Mutating a minibinder against a Nudix hydrolase domain-containing protein from Betaproteobacteria

Target sequence: MAKERLSSAPPPGAWAVIHCTKTDTYLLGKRSRAVNNAGAWNLFGGRIDRGEAPARALMRELAEETGLRIKPKALRRISTVRHRDAADRELHYFLLEVERELSPRLNREHSRYGWFKRRELPSRLNLPTDVAIKNGLLKKGLS

Starting binder, 65 residues: MTEEEFLARLTPAERRALRRLRAEGRLMSGSIGDANGNVVAQRVRDRRTRRVRWLYAEEVERFVR

Predicted starting complex, target first:
């Protein structure tokens, strides 16, 4: 019986590509020792709860992880990726453009934040960020 | 954020150091901050090597003394 296989996929996630248009930099967070894969840099975001719309989940995660309170209209959906190396987990990506490099207040899940040029990203990245890069979601042309 | 808004969030020593780097044309875009939103590193052009690097807040006072 294959029924448990269909229900065993990891929960979907929503991630924010946060781009400062004035400096052409992207916001990442460094994962703290309180979570797995500590020290890897990642886009902000996380799990979409059961029955939760992806944009709503991302608004909740941004508020929790960065203190940013974002209106739904500020989030522009740019891609949904089903990644085979992540057990076909659905990864929902949204663009948030800002005009200044913000200084978020992080919860315990991240120890640092950073604004990076696309060509100067940290070398150690978490999977959702690697996927975003591979799919061209952090573009020089977006600047 | 405007330059003034950014400067207002730094310690007096950090503001002085960043103003000096700007005056020298060495302040670049890009920053790293701690969990409380304090900038702890700034991209700068290294005077000696001429390359862009991260200048951490702990180093800044040594460079301005």
């Amino acid at each position: 019986m294959a029924k448990e296989r269909l229900s065993s996929a990891p929960p979907p996630g929503a991630w924010a590509v946060i781009h400062c248009t004035k400096t052409d930099t992207y916001l990442l967070g460094k994962r703290s020792r309180a979570v797995n894969n500590a020290g890897a840099w990642n886009l902000f975001g996380g799990r979409i709860d059961r029955g939760e719309a992806p944009a709503r989940a991302l608004m909740r995660e941004l508020a929790e992880e960065t203190g940013l309170r974002i209106k739904p209209k500020a989030l522009r959906r740019i891609s949904t990726v089903r990644h085979r190396d992540a057990a076909d987990r659905e990864l929902h990506y949204f663009l948030l453009e800002v005009e200044r490099e913000l200084s978020p207040r992080l919860n315990r899940e991240h120890s640092r934040y950073g604004w990076f040029k696309r060509r100067e990203l940290p070398s150690r990245l978490n999977l959702p960020t690697d996927v975003a890069i591979k799919n061209g979601l952090l573009k020089k042309g977006l600047s | 954020m405007t330059e003034e808004e950014f400067l207002a969030r730094l310690t007096p020593a950090e503001r002085r150091a960043l103003r000096r780097l700007r005056a020298e044309g060495r302040l670049m875009s890009g920053s790293i901050g701690d969990a409380n939103g304090n900038v702890v590193a700034q991209r700068v052009r290294d005077r000696r090597t001429r390359r862009v690097r991260w200048l951490y807040a702990e180093e800044v006072e040594r460079f301005v003394r």

Every structure and outcome here is computed rather than measured, with each design judged at its predicted interface.

1. Do S31A, A35R and R43L compromise the starting binder's predicted binding? Its S31 hydrogen-bonds to the target's E101 and pairs backbones with W115, its A35 rests against and backbone-bonds to L106, and its R43 forms a salt bridge with E120. Yes, predicted binding suffers, and the start remains the template, the best design so far. The variant cannot be placed reliably on the target. Losing both a hydroxyl and a positive charge that face glutamates is a plausible cause.

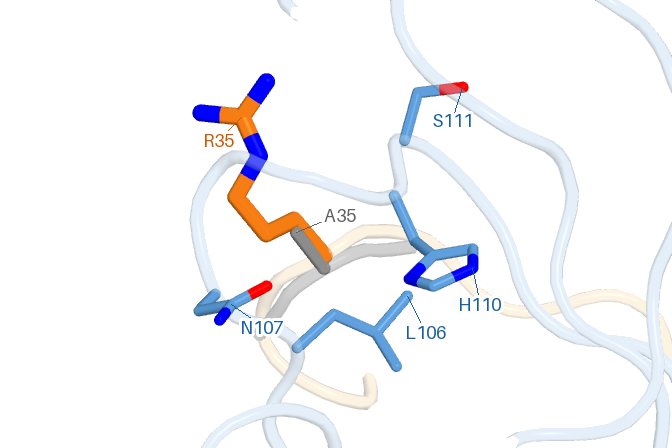
A35R beside target residues L106, N107, H110 and S111, with the old side chain gray, the new one orange and the target's residues blue. These views use one predicted model apiece and draw its polar contacts as dashes; a bond that most other predictions lack is treated as absent in the text.

2. Do A35E and R43Y make a better or a worse binder? Again the old residues meet the target's L106 and E120. A worse one, by prediction, with no dependable binding position. Tyrosine cannot replace arginine's charge, and glutamate may be unwelcome beside a leucine, but either could be responsible.

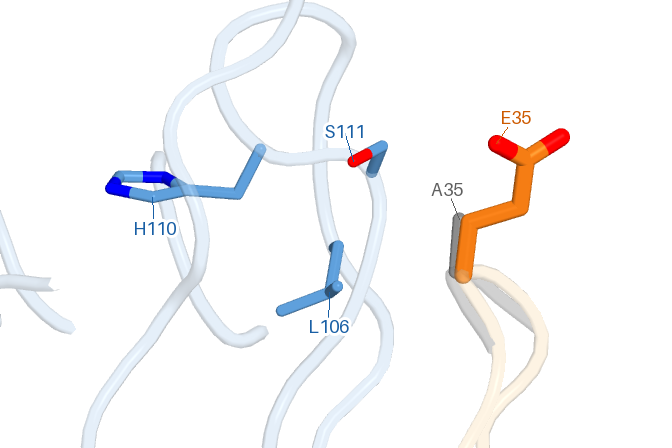
A35E with target residues L106, H110 and S111.

3. Is the combination of S31A, G37N and R43Q neutral? S31 and R43 hold the target's E101, W115 and E120, while the backbone of G37, in a loop, hydrogen-bonds to its Y113. No, it is predicted to be detrimental, and the pose is uncertain. Glutamine is polar but uncharged, so this variant may suffer from weakening the grip on both glutamates at once.

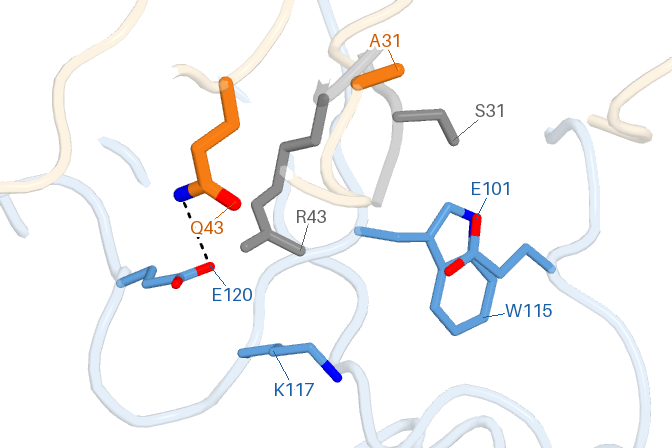
S31A and R43Q with target residues E101, W115, K117 and E120.

4. Should a variant with I32T and N38E bind worse than the template? I32, in the binder's first strand, brushes the target's R112, Y113, G114 and F116, and N38 grazes Y113. Yes, it is modelled as worse, and no clear docking emerges. These light contacts explain little, though threonine offers less hydrophobic surface to the aromatic rings nearby.

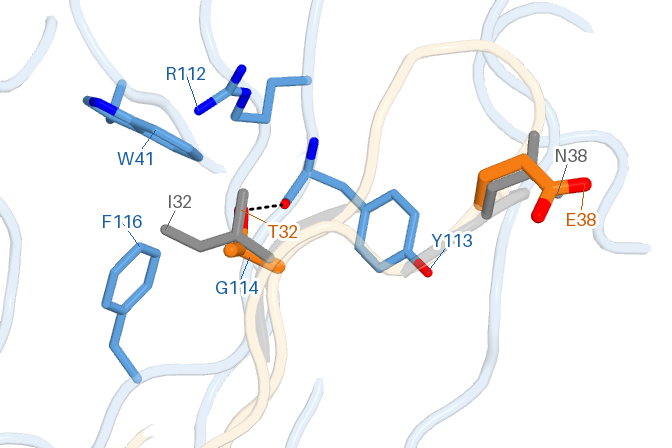
I32T and N38E with target residues R112, Y113, G114 and F116.

5. Are T2D, G30V and R50G expected to increase affinity? T2 and R50 have no lasting contact with the target, while the backbone of G30 hydrogen-bonds to its E101. No, a decrease is expected, and the complex is poorly defined. Suspicion falls on G30V, the only mutation at the interface, although this variant does not isolate it.

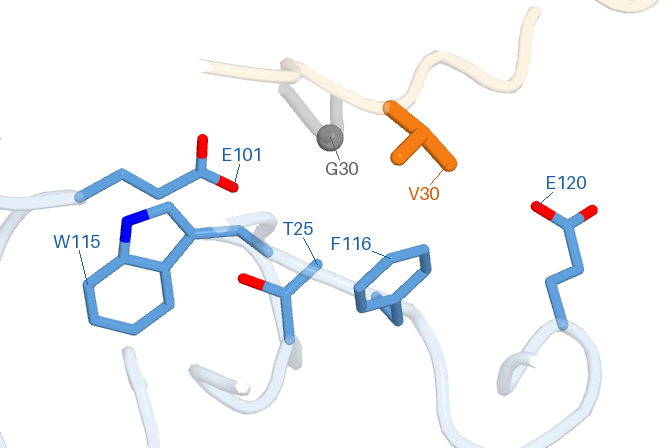
G30V with target residues T25, E101, W115 and F116.

6. Do M1E, G33Y and D34Y compromise predicted binding? M1 skims the target's R100 to S103, G33 pairs backbones with its Y113, and D34 lies lightly against P104, L106 and S111 to Y113. They do, and the model finds no convincing placement. Two adjacent tyrosines may crowd the paired strands, though M1E could contribute too.

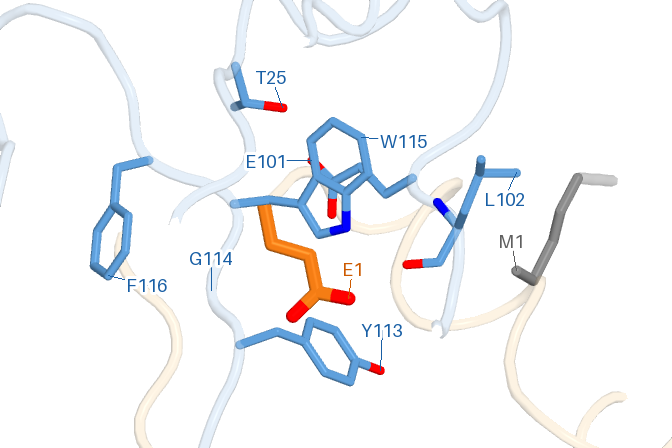
M1E, with the variant laid onto the earlier design's pose, near target residues E101, L102 and Y113.

7. Does V52A give a better or a worse binder? V52 sits in the binder's third strand and makes no consistent contact with the target. A better one, the prediction says, and it becomes the template. A52 just reaches the target's E120. The gain belongs to this one mutation, but so faint a contact does not explain it.

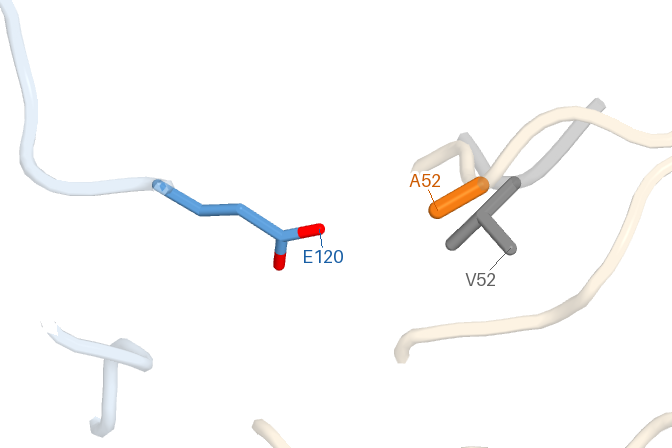
V52A with target residue E120.

8. Are G30Y and S31T neutral for binding? Both old residues hydrogen-bond to the target's E101, and S31 also pairs with W115. No, they are predicted to be severely detrimental, leaving no trustworthy pose. Threonine keeps a hydroxyl but adds a branch, and tyrosine puts a ring where there was no side chain, so crowding is a reasonable guess.

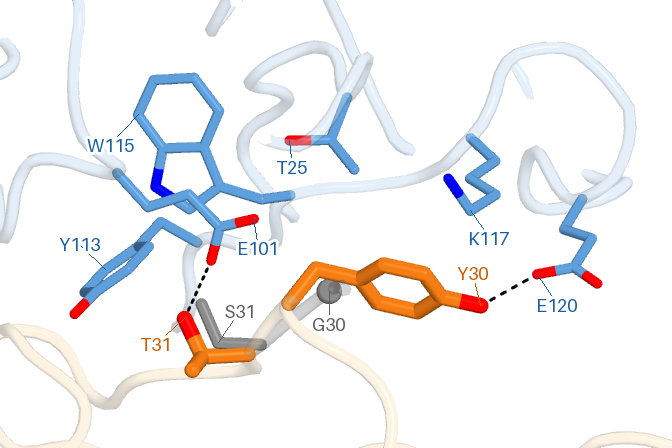
G30Y and S31T with target residues T25, E101, W115 and K117.

9. Should E14Q, M28E and S29N leave the binder worse off than the template? Neither E14, in a helix, nor M28, in a loop, engages the target, while S29 leans on its T23. No, this variant should bind better by prediction, and all three are carried forward. E28 forms a salt bridge with the target's K117, and N29 adds a hydrogen bond to the backbone of T23 while still leaning on it. Q14 remains out of contact. The two new polar links probably help, though their shares are unknown.

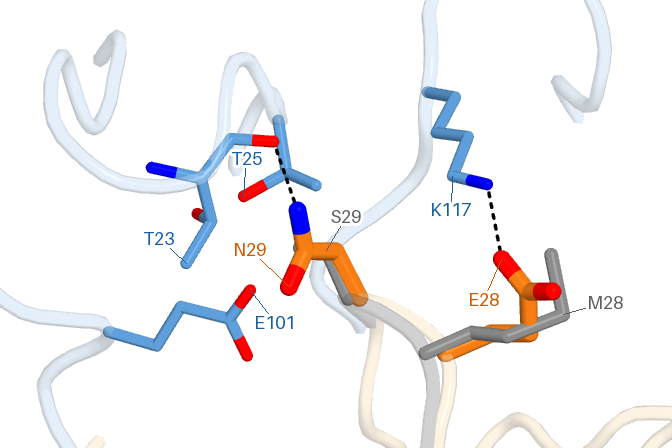
S29N and M28E with target residues T23, T25, E101 and K117.

10. Is G30V alone expected to increase affinity? The glycine's backbone bonds to the target's E101 just before the binder's first strand begins. No, a large decrease is expected, and the binder has no settled position. Here the mutation is isolated. Glycine fits tight spaces and adopts backbone angles that other residues resist, and either property would also fit the earlier results with valine and tyrosine.

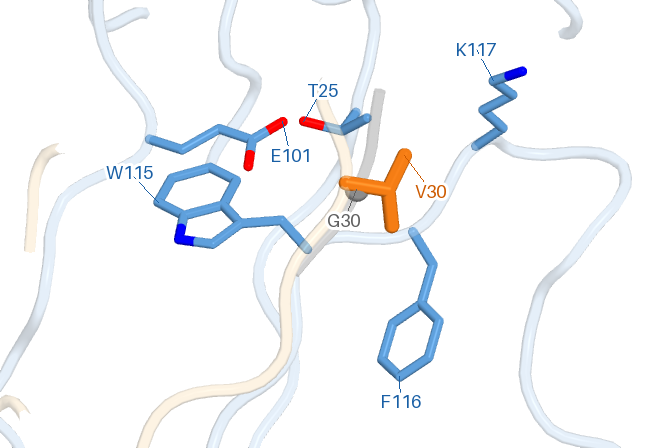
G30V, with the variant laid onto the earlier design's pose, near target residues T25, E101 and W115.

11. Do E3Q, Q42H and Y56R compromise predicted binding? None of the three old residues is in regular contact with the target. They don't; they strengthen it in the model, and this is the new template. Q3 grazes the target's R100, while H42 and R56 stay clear. Elsewhere, the backbone of the binder's G37 gains a hydrogen bond to the target's S103, and the binder's R9 approaches the like-charged R105. These mixed changes offer no clear explanation.

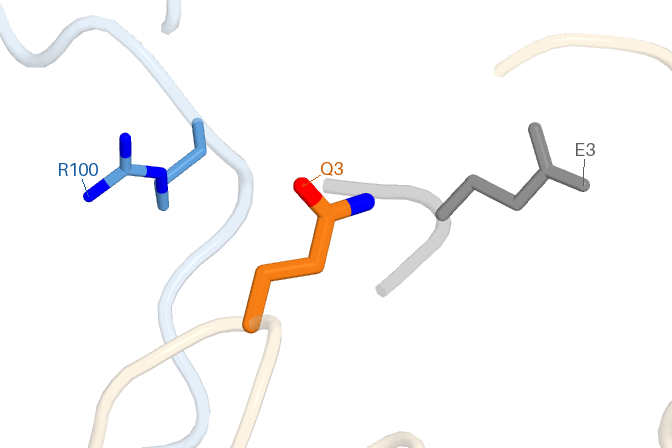
E3Q, with the old binder laid onto the new pose, near target residue R100.

12. Do F6M, E28I and R43K make a better or a worse binder? F6 lightly meets the target's S103, and E28 and R43 form salt bridges with its K117 and E120. A worse one, as modelled. K43 keeps its bridge, but I28 only brushes K117 and E120, M6 loses contact, and the binder's G30 loses its bond to E101. The missing charge pair at position 28 is a likely contributor.

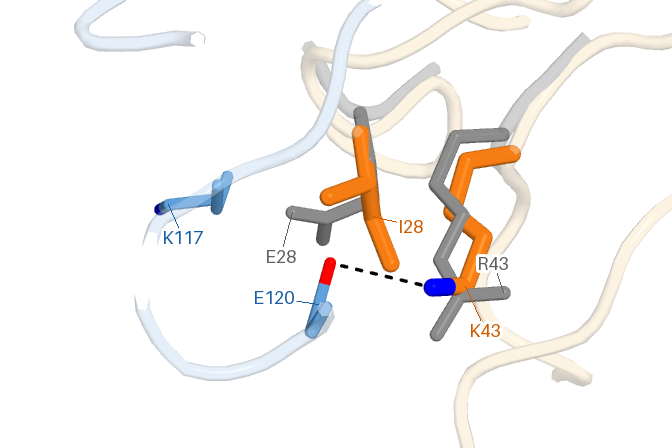
R43K and E28I with target residues K117 and E120.

13. Are A35M and N36S neutral? A35 sits against the target's L106 and bonds to its backbone, and N36 skims P104 and R105. Yes, predicted binding is about the same, so the template stays. M35 keeps both interactions with L106 and also lies against S111, while the backbone of S36 hydrogen-bonds to R105. A flexible methionine evidently fits here, but the added contacts bring no net gain.

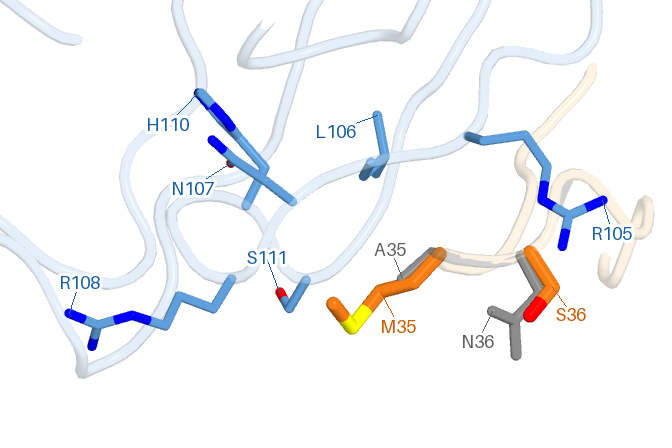
A35M and N36S with target residues R105, L106, H110 and S111.

14. Should a variant with L7V and V39F bind worse than the template? L7 stays off the target, and V39 grazes its S103 and Y113. No, it is predicted to bind better, and it takes over as the template. V7 brushes the target's S103 and R105, while F39 makes no lasting contact. The binder's M1 now nestles against the target's I70 and L102, and its Q3 against L102, although its G37 loses the bonds to S103 and Y113. The benefit may be indirect, coming from a better-seated N-terminus.

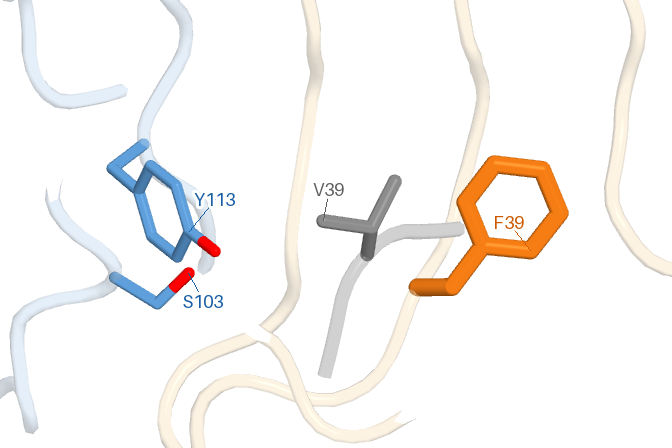
V39F with target residues S103 and Y113.

15. Are D34Q, A35H and G37D expected to increase affinity? D34 and G37 lie lightly along the target around P104 and Y113, and A35 rests on L106, now with backbone bonds to both L106 and S111. No, a steep decrease is expected, with no reliable pose. Together the mutations may distort the loop leaving the first strand. Size at position 35 is an unlikely explanation by itself, since methionine was tolerated.

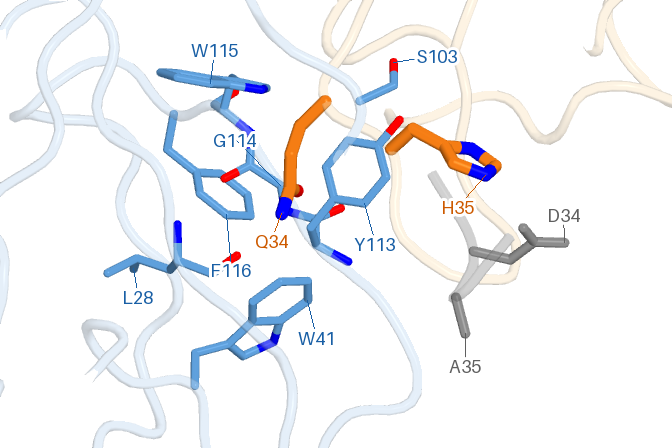
A35H and D34Q, with the variant laid onto the earlier design's pose, near target residues S103, Y113 and W115.

16. Do V7A, N29D and I32H compromise predicted binding? V7 brushes the target's S103 and R105, N29 leans on and hydrogen-bonds to T23, and I32 now presses against F116. Yes, badly, and the docking becomes uncertain. Aspartate lacks asparagine's hydrogen-bond-donating amide, and histidine is a more polar partner for a phenyl ring, so there are at least two possible causes.

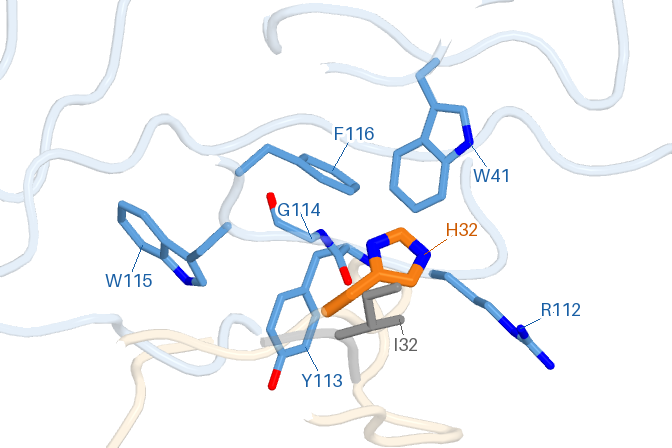
I32H, with the variant laid onto the earlier design's pose, near target residues Y113, W115 and F116.

17. Do I32L, D34G and R43F give a better or a worse binder? I32 contacts the target's F116, D34 skims the region around S111, and R43 pairs with E120. A far worse one, by prediction, with no credible placement. Phenylalanine cannot form the salt bridge, and leucine and glycine may make a less stable strand, but the effects cannot be separated.

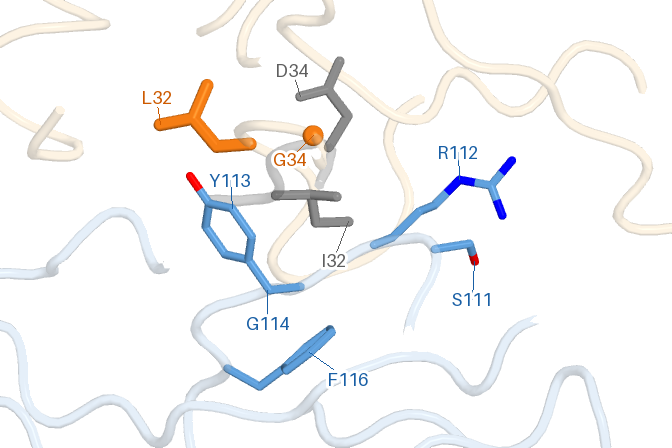
I32L and D34G with target residues S111, R112, Y113 and F116.

18. Is the set G33F, A35L and R56Y neutral? G33 pairs backbones with the target's Y113, A35 does so with L106 and S111, and R56 now sits near the like-charged R112. No, it is predicted to be highly detrimental, and the pose is unresolved. Any relief of repulsion is apparently outweighed. As with tyrosine earlier, a ring at position 33 may obstruct strand pairing.

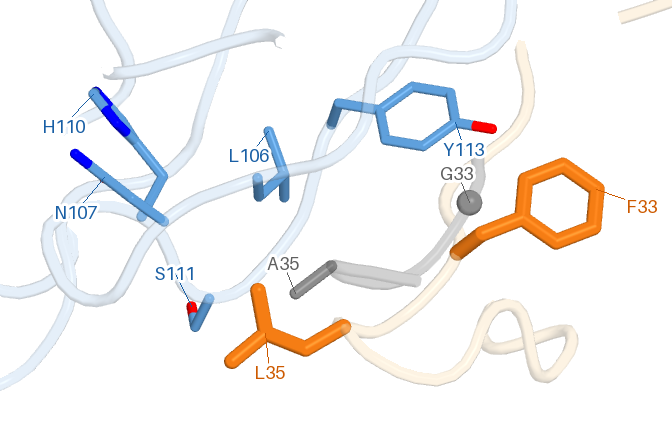
A35L and G33F with target residues L106, H110, S111 and Y113.

19. Should Q3Y, G30D and N36W leave the binder worse off than the template? Q3 now bonds to the backbone of the target's E99 and lies against L102, while the backbones of G30 and N36 bond to E101 and R105. Yes, predicted binding is much worse, and no firm pose appears. G30D again removes the glycine and brings an acid near E101, though the two bulky aromatics could also interfere.

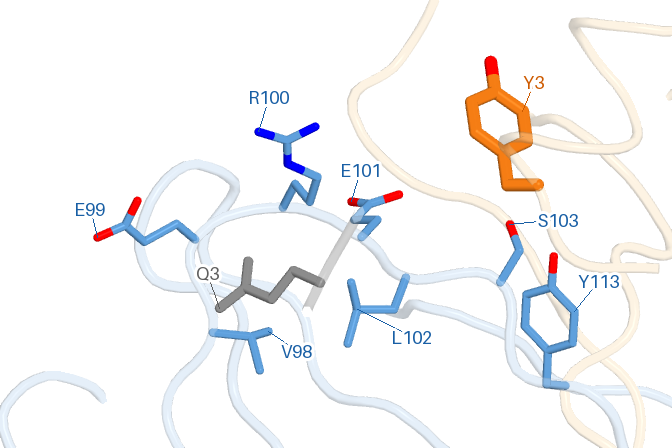
Q3Y, with the variant laid onto the earlier design's pose, near target residues E99, R100, E101 and L102.

The best design is variant 14, which carries E3Q, L7V, E14Q, M28E, S29N, V39F, Q42H, V52A and Y56R. It is predicted to bind far better than the start, with a confidently modelled interface.

Final sequence: MTQEEFVARLTPAQRRALRRLRAEGRLENGSIGDANGNFVAHRVRDRRTRRARWLRAEEVERFVR

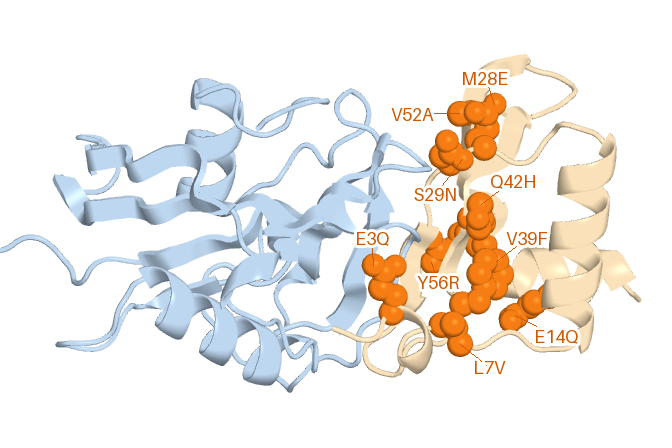
The whole final complex, with the target pale blue, the binder pale orange and the side chains that differ from the start as orange spheres.

What does this target want? The predictions favor a binder strand whose backbone pairs with the target's Y113 and W115, followed by a loop that bonds to R105, L106 and S111. On the binder, they favor glycine at 30, a small hydroxyl at 31 for the target's E101, and glycine at 33. Isoleucine at 32 and tryptophan at 54 supply hydrophobic contact with the target's F116, while alanine or methionine at 35 suits its L106.

Around that strand, the predictions favor an acid at binder position 28 for the target's K117, an amide at 29 for its T23, and a positive charge at 43 for its E120. At the binder's N-terminus, hydrophobic M1 and F6 cover the target's L68 and L102, Q3 bonds to E99, and the backbones of F6 and A8 bond to S103. Alanine is preferred to valine at binder position 52, for no evident reason.

The predictions disfavor replacing the binder's G30, putting aromatic rings at 33, and removing the charges at 28 or 43. Only the first of these rests on an isolated mutation; the others are inferred from variants with several.